Target, ADP-ribose pyrophosphatase from Eubacteriales: MDNYSLSVGVIVIKDSKVLLVKHNYGSANGKYLNPGGFLKDGELPEEAAVREVFEETGVKISPVGMIAVRCRSNEWYMVFKADYVEGEPCANTEENDEAVFMDIDEALSNPLVTDTAKTLIQTVLCGKVIPAVDCRKNRWMYSVDNMTCV

Starting binder, a 68-residue minibinder: DDDDDDDDDDDDDEIWILLANISQIKSPAARRKLRRLLRIGKRRFKRNGKGRRVYAAVAALLQAFLRQ

In silico complex, binder last:
Amino acid sequence: MDNYSLSVGVIVIKDSKVLLVKHNYGSANGKYLNPGGFLKDGELPEEAAVREVFEETGVKISPVGMIAVRCRSNEWYMVFKADYVEGEPCANTEENDEAVFMDIDEALSNPLVTDTAKTLIQTVLCGKVIPAVDCRKNRWMYSVDNMTCV
Amino acid sequence: DDDDDDDDDDDDDEIWILLANISQIKSPAARRKLRRLLRIGKRRFKRNGKGRRVYAAVAALLQAFLRQ
């Protein structure tokens, strides 16, 4: 199905903390990771990032730019840095036991945080992102020439 | 019967591209894997028009890095 072939992950920064959810199912049961999910039909990646974070945590965010892509033969996973806008994290789905802002230093040393989430947090801390650029007539682009320090 | 487009030991293969450091992709093996995964994605998303624009935008970015 189309929408599960493209997915997003989001690293949401608020001050010195990062937004994590704790899964209650699957191989990540009992572990913290960044929120995310599959794009819906016709949805842009940044729109999916906003929707998924809100659905999973109740937190509203503003995407800043893309920091990473994981390519597999059947799935592409696009990861964004996002700024906190408002809301108190609360686990809003039956899939998560917790939604919290965890101190970044704690997140990087906590064995219950997945290795993937730690790597993505470290990538955000490097400070470079690639924002989306609207390229006329419904063409949506990401370009290395638009890489921005934040 | 596939060829250069489908390698059986790569069904679960993945590659992470950390965009802050993409100019540092120098390994020939990593570049070959990325090229292969881009070809596979092109076939899959060509048949699936709904995600094609998003795929094309991200693929173009990654292909630009491969040309450096």

The site centered on the target strand from Met66 to Arg72. The binder's strand 1 and the following loop paired with it through backbone hydrogen bonds, while binder helices 3 and 4 covered a largely hydrophobic face around target Trp76, Met78 and Tyr142. Nothing was tested at the bench: all structures and effects on binding are a model's predictions. Each design was compared with the parent sequence, the best up to that point.

The first design, R44K with Y55F, ranked better and became the parent sequence. In helix 3, Arg44 had made no lasting contact, whereas lysine lay against target Tyr4. In helix 4, Phe55 kept the tyrosine's contact with target Trp76, suggesting that the hydroxyl was dispensable. Either mutation could have supplied the gain.

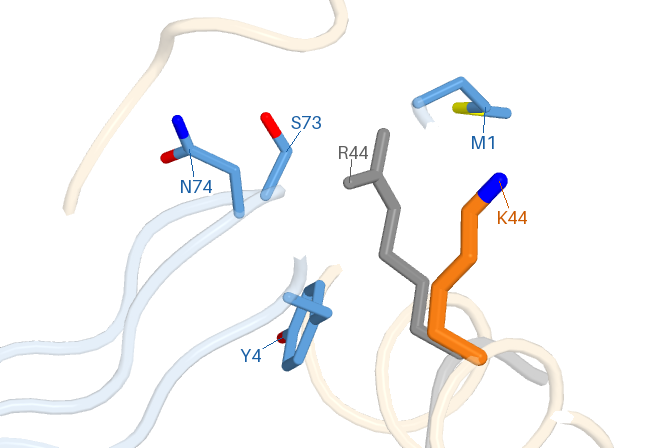
R44K near target Tyr4, Ser73 and Asn74, with the old side chain gray, the new one orange and target residues blue. The close-ups each come from a single predicted structure, whose polar contacts are dashed; only those that persist from model to model count as bonds in the text.

L37F with G41S, both in helix 3, ranked far worse. Phe37 touched target Cys71, Arg72 and Ser73, as leucine had. Gly41 had only grazed target Tyr4, while serine hydrogen-bonded to it and to Trp76. Binder Trp16, however, lost target Val79, so added bulk may have shifted the binder.

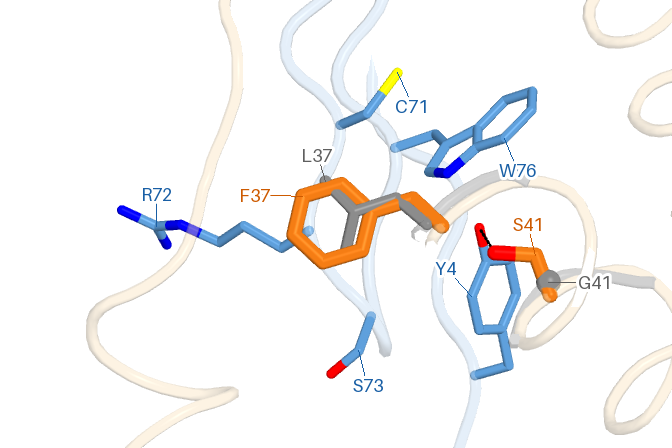
L37F and G41S with target Tyr4, Cys71, Arg72, Ser73 and Trp76.

Combining G41M and K50N gave a worse ranking. Met41 spread across target Tyr4 and Ser73 through Trp76, but shortening the loop residue Lys50 to a neutral asparagine removed its salt bridge to target Asp41. The missing charge pair or crowding at binder position 41 could have been responsible.

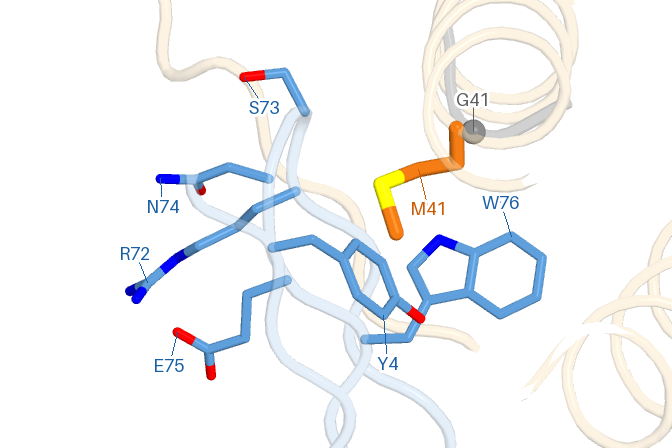
G41M beside target Tyr4 and Arg72 through Trp76.

L19M with F55M left the ranking about the same, and the parent sequence stayed. Just after strand 1, Met19 kept the backbone hydrogen bond to target Ile67, trading Met66 for Lys128 and Met147. Met55 retained target Trp76 and added Tyr4. Flexible hydrophobic side chains seemed acceptable at both positions.

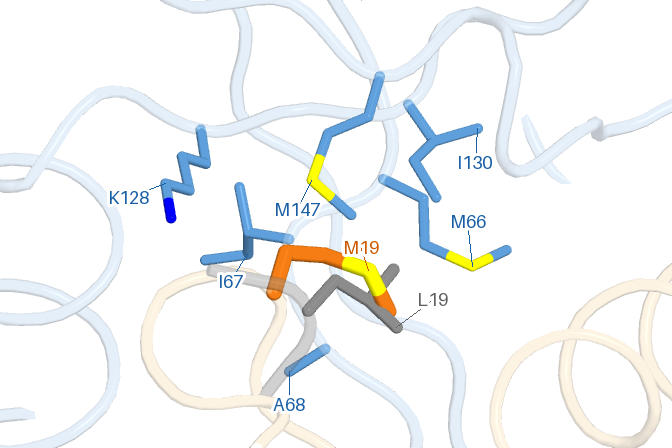
L19M among target Met66, Ile67, Lys128, Ile130 and Met147.

The design carrying I15W and R53Y ranked far worse. In the parent sequence, Ile15 of strand 1 had paired with and rested against target Cys71, and Arg53 of helix 4 had touched target Trp140. The variant could not be placed reliably, leaving it unclear whether one or both aromatic rings were at fault.

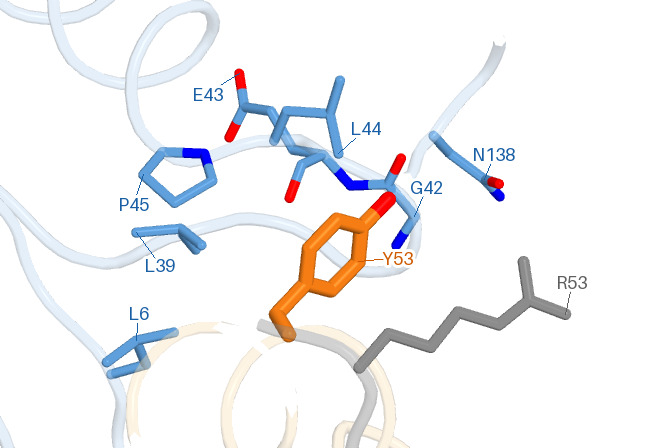
R53Y near target Leu6, Leu39, Glu43, Leu44 and Pro45.

I17V with V54I ranked worse, though each changed only a methylene group. Val17 preserved strand 1's backbone bond to target Val69. In helix 4, Ile54 kept target Leu6, Pro45 and Met78 but exchanged Leu39 for Leu44 and Trp140. That pocket may have fitted valine more closely, although the contacts did not settle the cause.

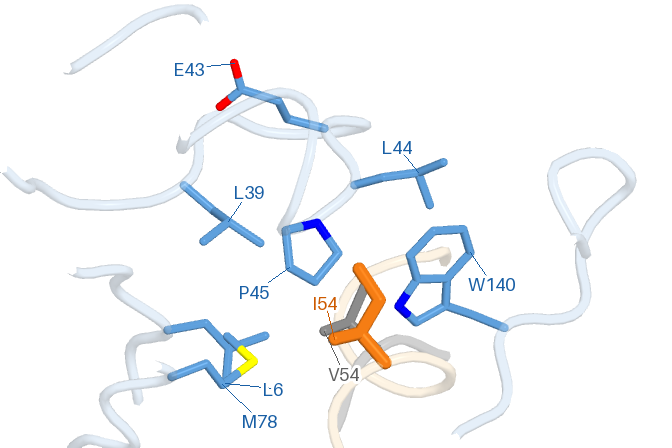
V54I with target Leu6, Leu39, Leu44, Pro45, Met78 and Trp140.

A far worse ranking followed D13N with F55I. Just before strand 1, Asn13 skimmed target Cys71 through Ser73 as aspartate had. Ile55 kept target Trp76 and reached Leu6, but binder Val54 lost target Leu39 and binder Leu62 lost target Trp76. A β-branched side chain may have unsettled helix 4, and removing a negative charge near target Arg72 may also have mattered.

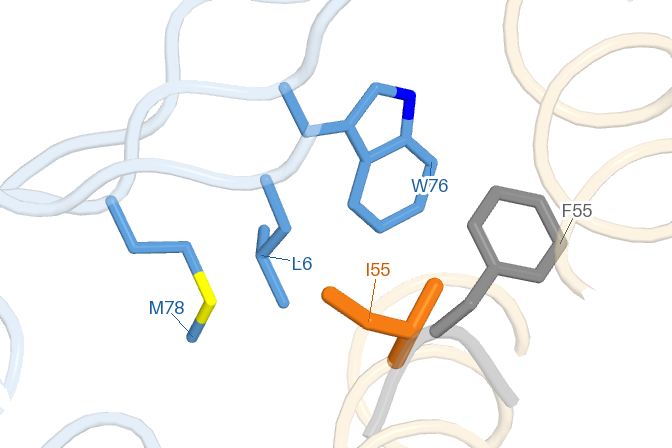
F55I beside target Leu6, Trp76 and Met78.

D11N together with I15H ranked worse. Position 11, in helix 1, had no persistent target contact in either form. His15 kept the backbone bond to target Cys71 but lost isoleucine's packing against it, suggesting that a more polar ring suited this spot less well.

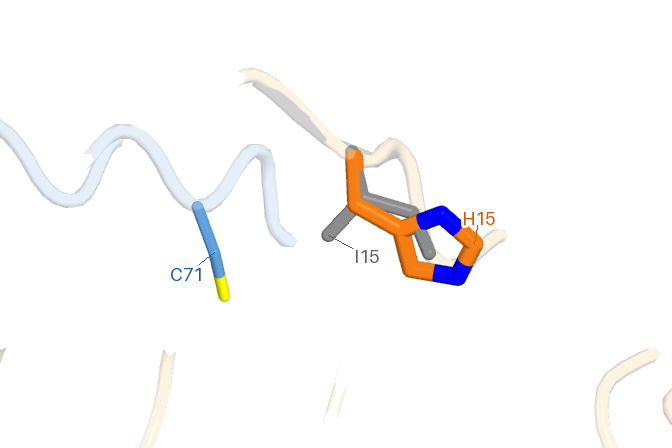
I15H next to target Cys71.

With L38K and L61F, the design ranked far worse and had no dependable binding pose. Leu38 of helix 3 had lain against target Trp76, and Leu61 of helix 4 among target Ile130, Tyr142, Ser143 and Val144. Burying a charge at the first position or overfilling the second could each have disrupted this hydrophobic face.

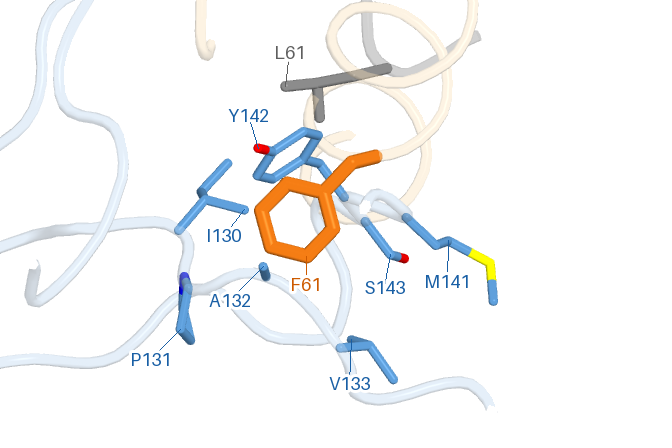
L61F laid onto the parent sequence's pose, near target Ile130, Met141, Tyr142 and Ser143.

L19R with G41R also ranked far worse, and its placement was uncertain. Leu19 had sat against the hydrophobic target residues Met66, Ile67 and Ile130, probably a poor home for a charge. Arginine also put a long side chain where Gly41 had had none, close to target Tyr4.

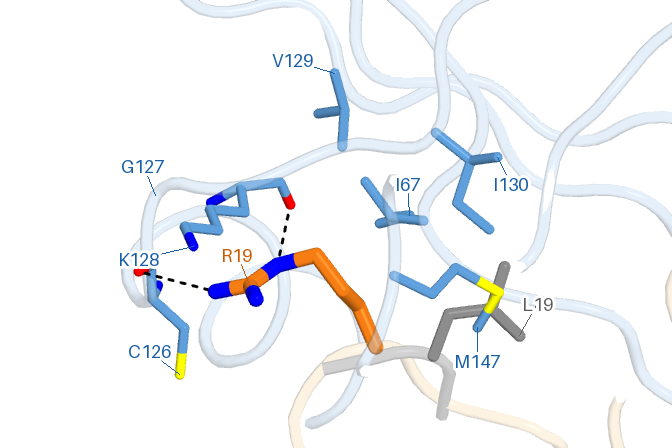
L19R with target Ile67, Lys128, Val129, Ile130 and Met147.

The pair L18N and F45S ranked better and was carried forward as the new parent sequence. In strand 1, Leu18 had only brushed the target, whereas asparagine met Ala68 and hydrogen-bonded to target Thr123. In helix 3, Ser45 gave up phenylalanine's contacts with target Tyr4 and Leu6, while neighboring binder Lys44 bonded to the target's Ser73 backbone. The asparagine's bond was a plausible benefit, but neither mutation was tried alone.

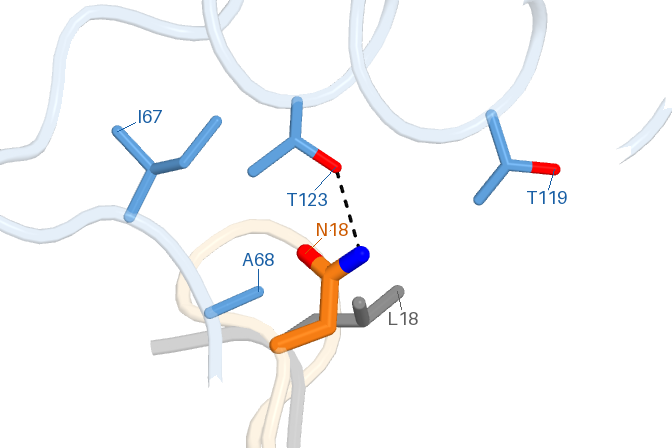
L18N with target Ile67, Ala68, Thr119 and Thr123.

A59P with F65W, both in helix 4, ranked far worse, with no trustworthy pose. Ala59 had touched target Trp76, and Phe65 had covered target Ile130, Val144 and Met147. Proline lacks the backbone NH that a helix needs and may have distorted it; tryptophan may also have been too large.

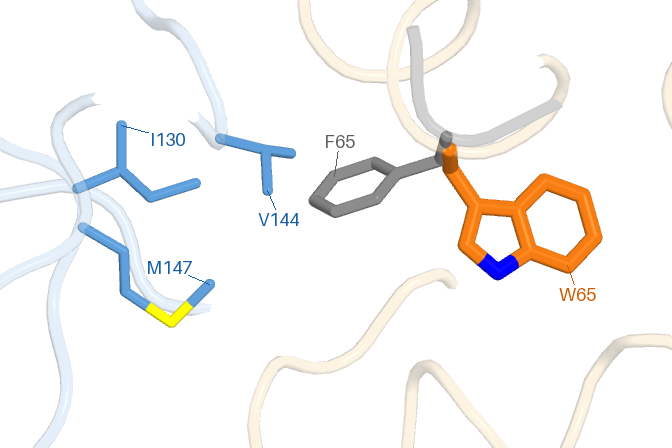
F65W near target Ile130, Val144 and Met147.

D1G with L19F made no appreciable difference to the ranking and was not kept. The binder's first residue stayed clear of the target. Phe19 held the backbone bond to target Ile67 and exchanged Lys128 and Val129 for Met66 and Ala68, while binder Asn18 lost target Ala68. The ring appeared to fit without a net benefit.

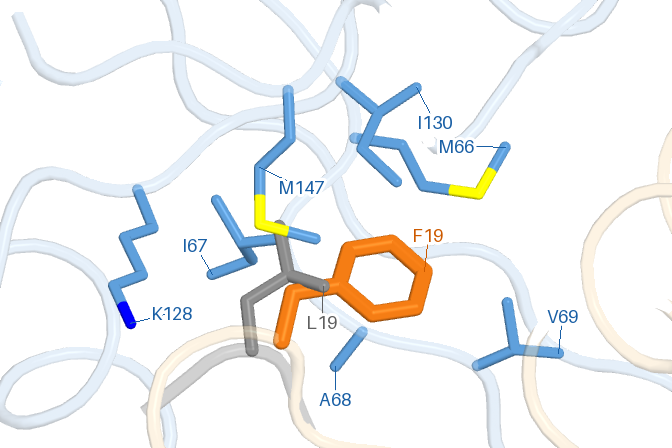
L19F among target Met66 through Val69, Lys128, Ile130 and Met147.

E14V with I40R ranked worse. In strand 1, Val14 still touched target Arg70 and Arg72 but could not form glutamate's salt bridge to Arg72. In helix 3, Arg40 replaced packing against target Ser73 with a hydrogen bond. Binder Lys50 also lost its salt bridge to target Asp41, so weaker charge pairing was a likely contributor.

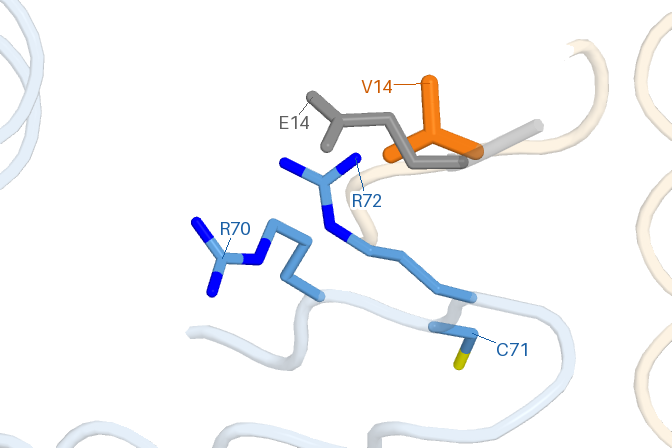
E14V beside target Arg70, Cys71 and Arg72.

Pairing L37F with I40Y also ranked worse. Both helix 3 rings met the same target residues as their predecessors, Cys71 through Ser73, while binder Arg47 lost a salt bridge to target Asp2. Phe37 had now appeared in two poorer designs, hinting that leucine fitted better, though the contacts offered little explanation.

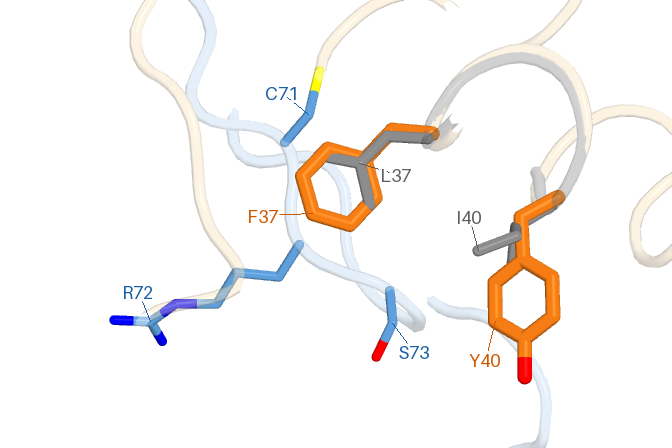
L37F and I40Y with target Cys71, Arg72 and Ser73.

L19F with L62M ranked better, and both mutations were kept. Phe19 stretched over target Met66 through Val69, Ile130 and Met147. In helix 4, Met62 retained leucine's contact with target Trp76 and also reached Val69. Since L19F had been neutral alongside D1G, the gain probably came from the methionine's longer reach, alone or together with Phe19.

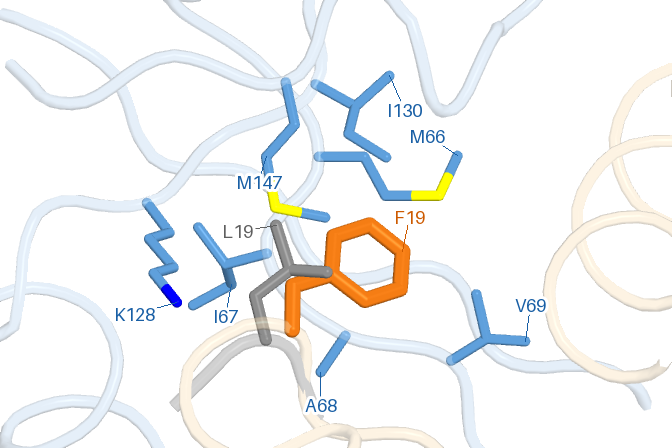
L19F with target Met66, Ile67, Ala68, Val69, Ile130 and Met147.

That design was the best overall. It carried L18N, L19F, R44K, F45S, Y55F and L62M, ranked far better than the start and had a confidently predicted interface.

Final binder: DDDDDDDDDDDDDEIWINFANISQIKSPAARRKLRRLLRIGKRKSKRNGKGRRVFAAVAALMQAFLRQ

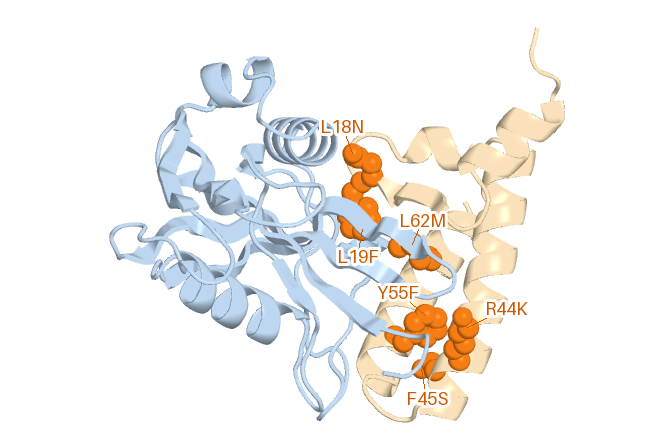
The final complex, with the target pale blue, the binder pale orange and side chains that differ from the start as orange spheres.

Overall, the predictions favored backbone pairing of binder residues 15, 17 and 19 with target Cys71, Val69 and Ile67. Along that stretch they favored isoleucine at binder positions 15 and 17 and a hydrophobic residue at 19, with the unmutated Trp16 reaching target Tyr77, Val79 and Leu120. On the target's hydrophobic face, the preferred binder residues were Leu38, Val54, Phe55, Val58, Leu61, Met62 and Phe65, with Leu37 and Ile40 beside target Ser73. Favored polar contacts joined binder Glu14 to target Arg72, binder Asn18 to target Thr123, binder Lys44 to target Ser73 and Asn74, and binder Lys50 to target Asp41.

The predictions disfavored designs with any side chain tried at binder position 41, a positive charge at 19 or 38, larger rings at 15, 37, 40, 53, 61 or 65, isoleucine at 54 or 55, proline in helix 4, or loss of the Glu14 or Lys50 salt bridge. Because mutations came in pairs, these preferences were inferred rather than isolated.